Mutating a minibinder against a Pseudomonas HEAT repeat protein

The target is a HEAT repeat domain-containing protein from an unclassified Pseudomonas, or possibly one domain of it: MTSNLEQKVTSAIHAFCEAAIEKGTFASPAKKDHQLHKIMSTAVNELRTFGSYGLSALKDIMQHESPYVRIWAATEMLTNGDETAKAVLISLAAEEGLLGASAKAVLNEHVKGRLRSPFSVSKT

The starting binder is: SDELKEAIEEFSKKYHGPGAEFLYLLYDQVKSPKLQKIIKKLIKKAIKNEDKLQKYLKKLLKILERLENGEEDEEELEEEEEEDED

The two are predicted to dock like this:
């Protein structure tokens, strides 16, 4: 069971990261962006079914080498009340271009109490 | 008016945040009805012209940066919009 859970979490994290990197900051046409977002949403929903173990895995990738992974993971973790995500988003907000603007916007929505998870919540 | 908000919501159905959220920054900061129309037009062009998505979003980012810097020359911002009509 633990080995099977670890494999499922690893697969979900891999799918999330791969899709986030390809998604970038509006790097794909709408159809492709939507497909990549569905992959990420599916991965996040699967991680949610694993409780704190899955959430911990998502938290860990806030330190991923790709800023495209970091911004999405930090956004989701911030909606879960993980305040360490703020520091990640502040660092990303210092980047130029659409990535930095996106991170600033996430922080602003959070301060205003309007930030919501970018990934659909599955029913159990 | 709600027309700008509706355009941002339409964009968000095609492209998912966090990237889309900077458009809500524009919505929160812009007060001029004229500038709201310019922003709305740029968002609608981004929705229609997927091959130029980055171009239109970068124009929107420039407007945001100018608003954050207190630069409110609507004539220059209209010129940026019209350069795309070419």
């Amino acid at each position: 069971m633990t080995s099977n859970l670890e494999q499922k979490v690893t697969s979900a994290i891999h799918a999330f990261c791969e899709a986030a990197i390809e998604k970038g900051t509006f790097a794909s046409p709408a159809k492709k962006d939507h497909q990549l977002h569905k992959i990420m949403s599916t991965a996040v929903n699967e991680l949610r079914t694993f409780g704190s173990y899955g959430l911990s895995a998502l938290k860990d990738i806030m330190q991923h080498e790709s800023p495209y992974v970091r911004i999405w993971a930090a956004t989701e973790m911030l909606t879960n009340g993980d305040e360490t995500a703020k520091a990640v988003l502040i660092s990303l907000a210092a980047e130029e271009g659409l990535l930095g603007a996106s991170a600033k916007a996430v922080l602003n929505e959070h301060v205003k109490g309007r930030l919501r998870s970018p990934f659909s919540v599955s029913k159990t | 008016s709600d027309e700008l908000k509706e355009a941002i919501e339409e964009f968000s159905k095609k492209y998912h945040g966090p990237g889309a959220e900077f458009l809500y920054l524009l919505y929160d900061q812009v007060k001029s009805p004229k500038l709201q129309k310019i922003i709305k037009k740029l968002i609608k062009k981004a929705i229609k012209n997927e091959d130029k998505l980055q171009k239109y979003l970068k124009k929107l980012l420039k407007i945001l940066e100018r608003l954050e810097n207190g630069e409110e020359d609507e004539e220059e911002l209209e010129e940026e919009e019209e350069e795309d009509e070419d």

Every structure described here, and every gain, loss or neutral effect, is a computational estimate and not a measurement.

Would the binder variant L25W be expected to bind the target less well than the starting design? No, about as well. On the binder's second helix, L25 rests against target A105 and N108. Tryptophan keeps both and also reaches target K104, but the larger surface brings no evident benefit. The starting design remains the incumbent, the best so far and the basis of the next variant.

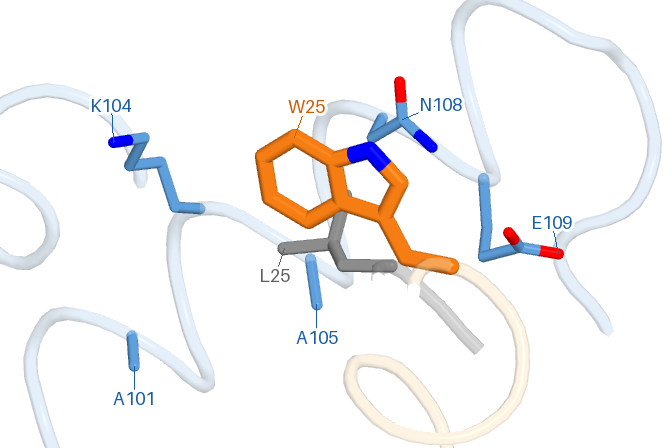
L25W beside target K104, A105 and N108, with the old side chain gray, the new one orange and target residues blue. Here and below, any dashes link polar atoms that lie close in one sampled model; the text goes by what most predictions agree on, which may be fewer bonds.

True or false: H16I/Q54K/L64Y weakens predicted binding. True, and by a wide margin. In the incumbent, loop residue H16 lies against target H37 and makes a backbone hydrogen bond to target D33. On helix 4, Q54 hydrogen-bonds to the backbone of target T25 and F26, while L64 has no lasting contact. The variant cannot be placed reliably, so disruption around binder position 16 or 54 is only a guess.

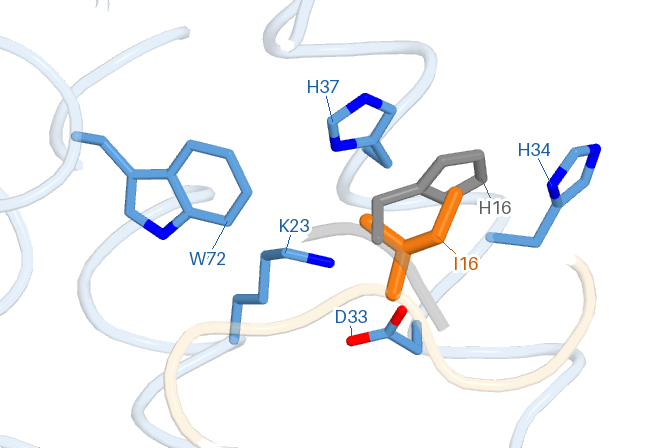
H16I laid onto the incumbent's pose, near target D33, H34 and H37.

Does K14Q/P18W/L57F/E68Q compromise modelled binding? Yes, it does. Binder P18, on helix 2, sits against target I71 and W72, and tryptophan extends that contact to T75, S102 and V106. F57 keeps the partners of L57, but Q14 only grazes target A30, and Q68 loses a faint contact with target K104. Elsewhere, binder Y15 parts from target F26 and binder F22 from target L98. Added bulk may unsettle nearby packing, though no single mutation can be blamed.

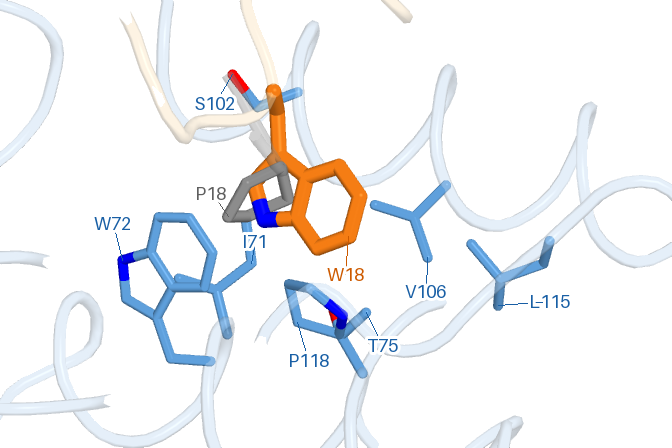
P18W among target I71, W72, T75, S102 and V106.

Would Y15F/G17A/G19N/A20L be predicted to bind less well than the incumbent? Yes, far less well. The binder's loop residue Y15 nestles among target F26, P29, A30 and D33 and hydrogen-bonds to the A30 backbone. Phenylalanine lacks its hydroxyl, and the other mutations enlarge small residues that skim the target where the loop enters helix 2. Either a lost bond or crowding could matter, but there is no dependable model of the complex to decide.

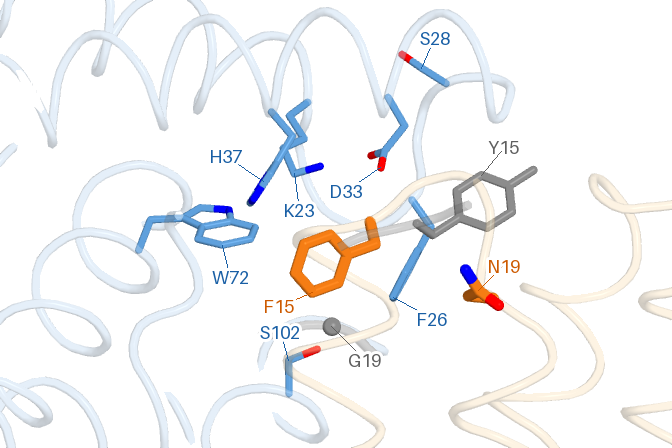
Y15F and G19N overlaid on the incumbent's pose, near target F26, D33, W72 and S102.

True or false: Y15E/D28E/L57F/E68Q lowers computed affinity. True, it falls sharply. Y15E trades an aromatic ring for a negative charge near target D33, a plausible source of repulsion. D28E lengthens a helix 2 side chain that forms salt bridges with target K112 and R114 but also lies near the acidic E109. The variant's placement is uncertain, and these effects cannot be separated from those of the helix 4 mutations.

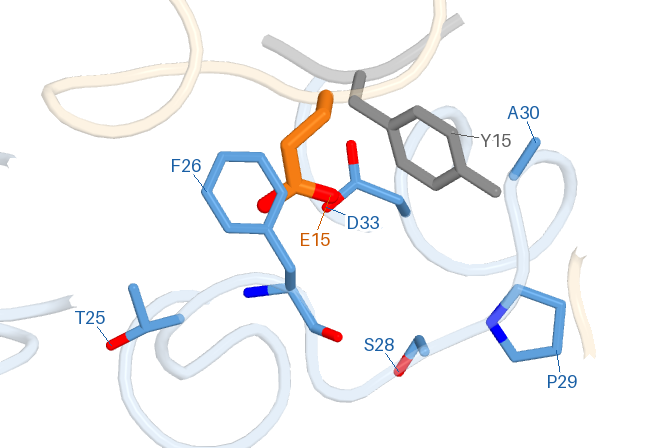
Y15E set on the incumbent's pose, beside target F26, P29, A30 and D33.

Is P18K/E21R/L25M expected to compromise binding? Yes, severely. All three positions are on helix 2, where P18 meets target I71 and W72, E21 meets target A105 and E109, and L25 meets target A105 and N108. No trustworthy pose emerges. A long, charged lysine seems ill suited to the nonpolar patch under the proline, although the other mutations may contribute.

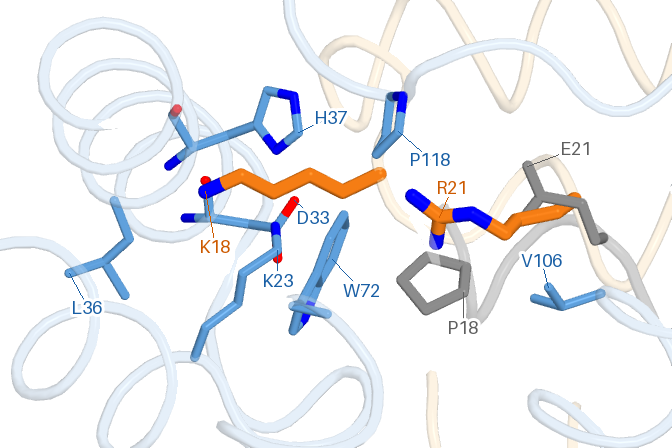
P18K and E21R laid onto the incumbent's pose, near target H37, W72 and V106.

Would the Y15N/P18L/A20M/E50F variant be modelled as binding less well than the incumbent? Yes, much less well. Binder loop residues Y15 and E50 both touch target P29 and A30 and hydrogen-bond to the A30 backbone. Asparagine offers less surface than tyrosine, and a phenylalanine side chain cannot make such a bond. The hold on that patch may therefore fail, but the variant has no convincing pose in which to check.

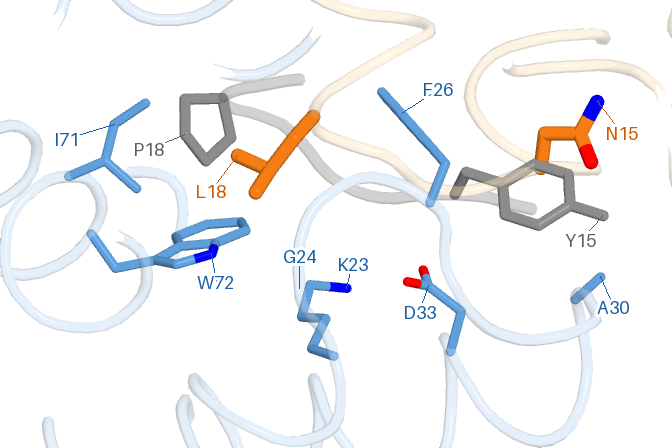
P18L and Y15N overlaid on the incumbent's pose, near target F26, A30, I71 and W72.

True or false: K14L/E21S/Y24R makes a weaker predicted binder. False, it makes a stronger one, which becomes the incumbent. On helix 2, Y24 only brushes target E109, whereas R24 forms a salt bridge with it. S21 stays against target A105 while removing a negative charge from beside E109. L14, on helix 1, touches target A30 as lysine did, and binder K58 replaces F22 against target L98. Better charge matching around E109 is a likely explanation, though no mutation is tested alone.

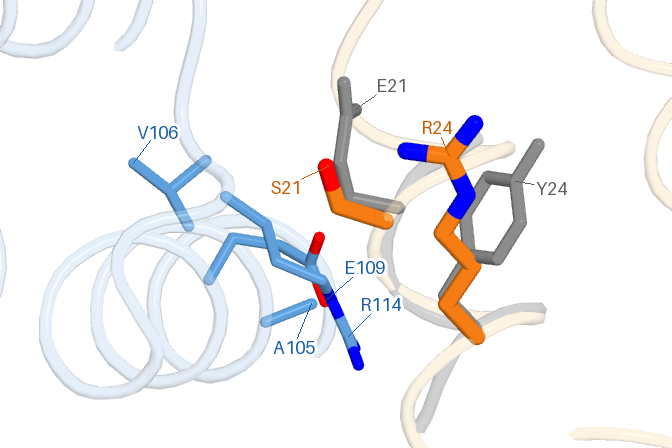
E21S and Y24R with target A105, V106, E109 and R114.

Does S21L compromise computed binding? No, it stays about level. Leucine exchanges serine's contact with target A105 for contacts with V106 and E109, while binder F22 takes target L98 back from binder K58. The changes appear to balance, and the incumbent keeps S21.

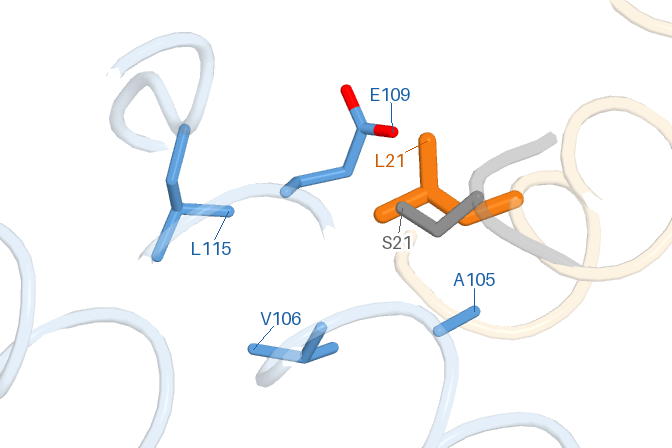
S21L beside target A105, V106, E109 and L115.

Would H16L/S21I/L53I/L57S be expected to bind less well than the incumbent? Yes, far less well. Binder H16 now hydrogen-bonds to target H34, which a leucine side chain cannot do. On helix 4, L53 and L57 cover target F26, with L57 also reaching target L98, and a small polar serine would probably leave these greasy residues exposed. Both ideas rest on the old contacts, since the variant cannot be positioned with confidence.

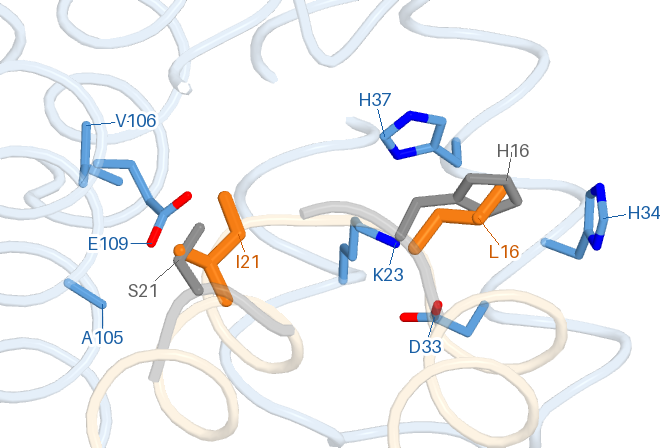
H16L and S21I with target H34, H37, A105 and E109.

True or false: Q29L reduces predicted affinity. False, it raises it greatly, and this variant becomes the incumbent. Neither glutamine nor leucine at this helix 2 position has a persistent target contact. Elsewhere, binder P18 gains target T75 and binder F22 gains target F26 and L98, while the binder's loops lose hydrogen bonds to target A30 and H34 and a contact with P29. Leucine favors helices and may settle this one against the nonpolar surface, but the contacts show no direct cause.

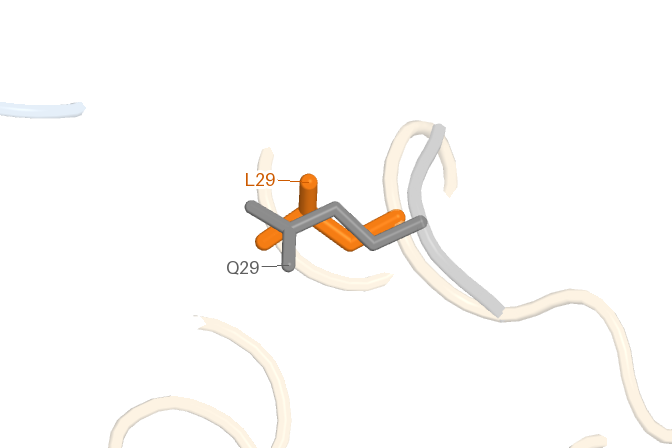
Q29L, with no target residue close enough to be drawn.

Does H16P/G19E/Q54P/L64F compromise modelled binding? It does not; it strengthens it, and all four mutations carry forward. P16 still leans on target H37 but gives up backbone hydrogen bonds to target K23 and D33. P54 likewise trades hydrogen bonds for packing against target F26. F64 rests on target A101, which leucine hardly reached, while E19 makes only glancing contacts. Binder S21 gains a hydrogen bond to target E109, Y15 shifts to target H34, and F11 leaves target F26. Proline's rigidity and the new packing may outweigh the losses, but the credit belongs to the set.

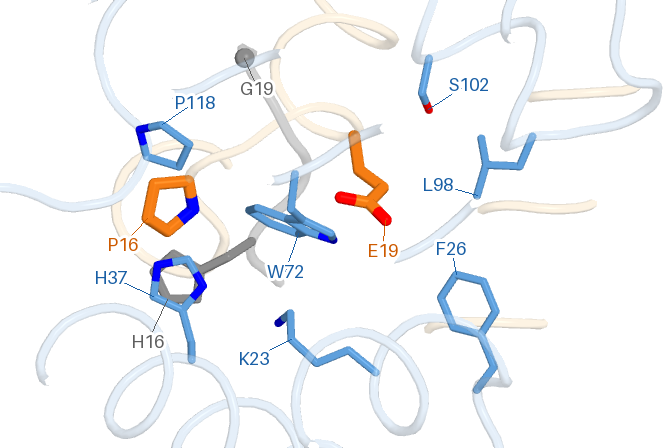
H16P and G19E near target F26, H37, W72, L98 and S102.

Would the L57I variant be predicted to bind less well than the incumbent? Yes, dramatically so. Binder L57 spans target F26 and L98, whereas I57 has no stable contact and the binder adopts a different pose. Isoleucine is just as hydrophobic but branches nearer the backbone, so shape may matter in this particular sequence. With the whole pose changed, a local cause is hard to establish.

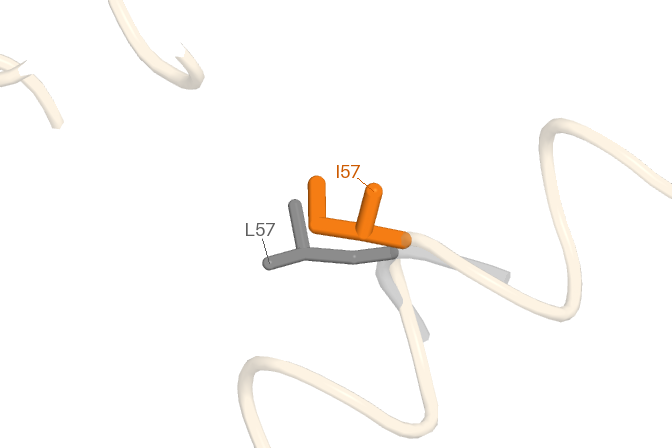
L57I with the old binder laid onto the new pose, and no target residue near enough to draw.

True or false: E19G/S21A/R24Y/L77E weakens computed binding. True, and heavily. A21 loses serine's hydrogen bond to target E109, and Y24 still touches E109 but cannot replace arginine's salt bridge. Binder D28 also ends up close to that like charge. Position 19 remains marginal, and position 77, on helix 5, has no regular contact either way. Leaving E109 without its polar partners is the likeliest cost.

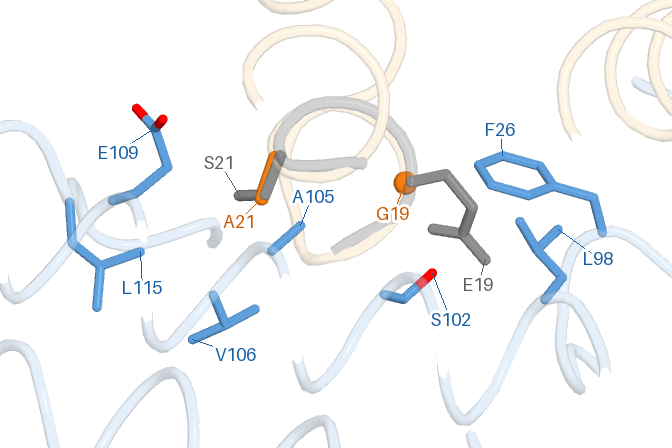
S21A and E19G with target F26, S102, A105, V106 and E109.

Is E50D expected to compromise binding? Yes, badly. The binder's loop residue E50 lies against target A30. Aspartate keeps the charge but is one methylene shorter, and the variant finds no reliable placement. Reach or loop conformation therefore seems to matter here, beyond charge alone.

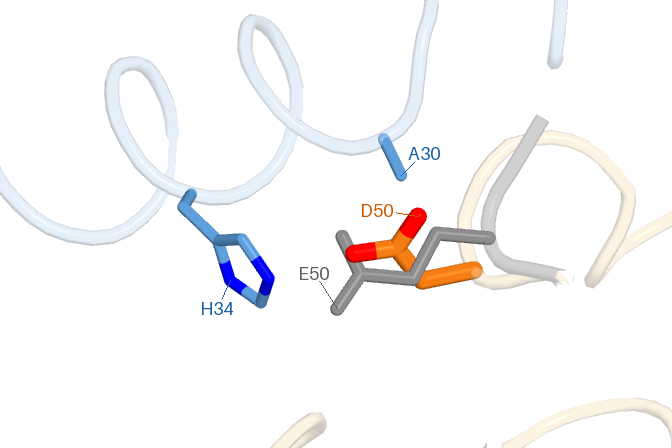
E50D set on the incumbent's pose, near target A30 and H34.

Would Y15M/E50Y/E68I be modelled as binding less well than the incumbent? Yes, much less well. In the incumbent, Y15 meets target H34, E50 meets target A30, and E68 on helix 4 forms a salt bridge with target K104. Isoleucine cannot supply that charge, but with both loop residues also changed and no credible pose, the loss cannot be apportioned.

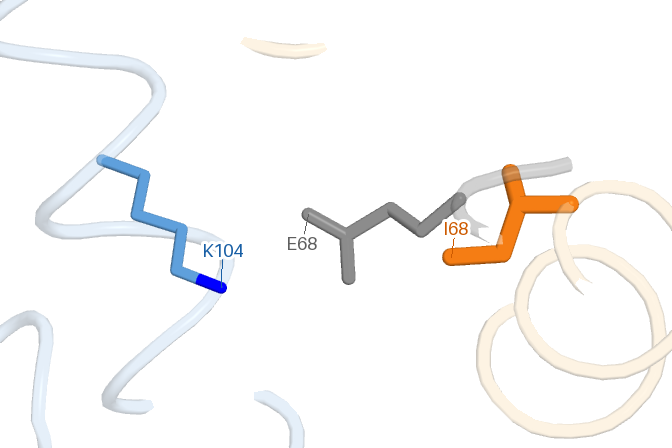
E68I laid onto the incumbent's pose, beside target K104.

True or false: E19G/S21A/L57I makes a weaker predicted binder. False; predicted binding barely shifts, and the incumbent stays. A21 loses the hydrogen bond to target E109, I57 keeps target F26 but not L98, and P16 leaves target H37. In possible compensation, binder F11 returns to target F26, and binder E50 and L53 gain a backbone hydrogen bond and packing, respectively, with target A30. The penalty for L57I thus depends on its company. Tolerance of E19G/S21A here also points toward R24Y in the earlier four-mutation loss, though L77E is not excluded.

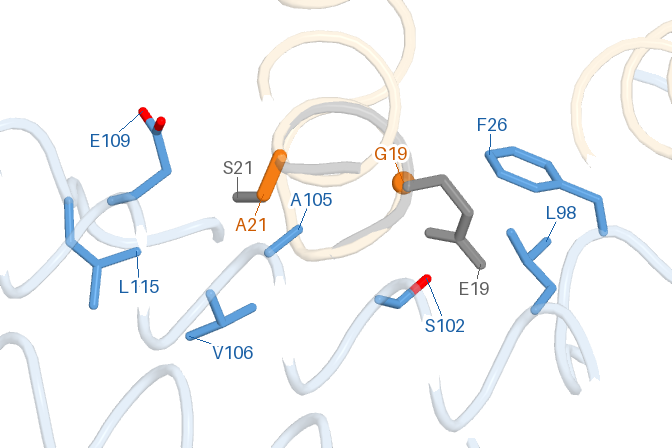
S21A and E19G near target F26, L98, S102, A105 and E109.

Does L14V/Y15S/L57H compromise computed binding? Yes, greatly. S15 loses tyrosine's packing against target H34 and only skims D33, while V14 is as peripheral as leucine was. H57 still touches target F26 and L98, but its polar ring may suit them less. Binder P18 gains target T75, yet binder E19 now sits near target D33, where repulsion could add to the loss.

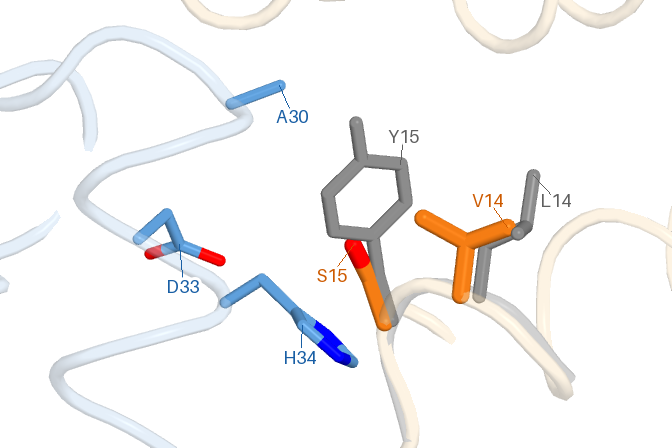
Y15S and L14V beside target A30, D33 and H34.

The best design overall carries K14L/H16P/G19E/E21S/Y24R/Q29L/Q54P/L64F, has a confidently modelled interface, and is predicted to bind far better than the start: SDELKEAIEEFSKLYPGPEASFLRLLYDLVKSPKLQKIIKKLIKKAIKNEDKLPKYLKKLLKIFERLENGEEDEEELEEEEEEDED

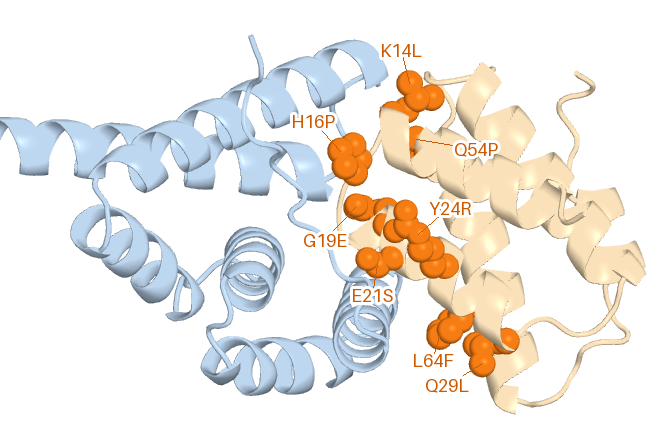
The whole final complex, with the target pale blue, the binder pale orange and side chains that differ from the start as orange spheres.

The predictions favor a binder that covers this target's nonpolar surface with two helices. On helix 2, compact P18 fits target I71, W72 and V106, F22 covers target L98 and A101, and either leucine or tryptophan at 25 lies over target A105. On helix 4, P54, L57, L61 and F64 run across target F26, G97, L98 and A101. Leucine at binder position 29 gives the only gain traced to a single mutation, apparently without touching the target.

Around that core, the predictions favor complementary charges: binder R24 against target E109, D28 against target K112 and R114, and E68 against target K104. Binder position 21 accepts several uncharged side chains. In the binder's loops, it is safest to keep glutamate at 50, where even aspartate fares poorly, and tyrosine at 15, whose replacements all come with large losses, though never in isolation. The predictions also argue, less directly, against a charge at 18 or a polar residue at 57, where even isoleucine is tolerated only alongside other changes.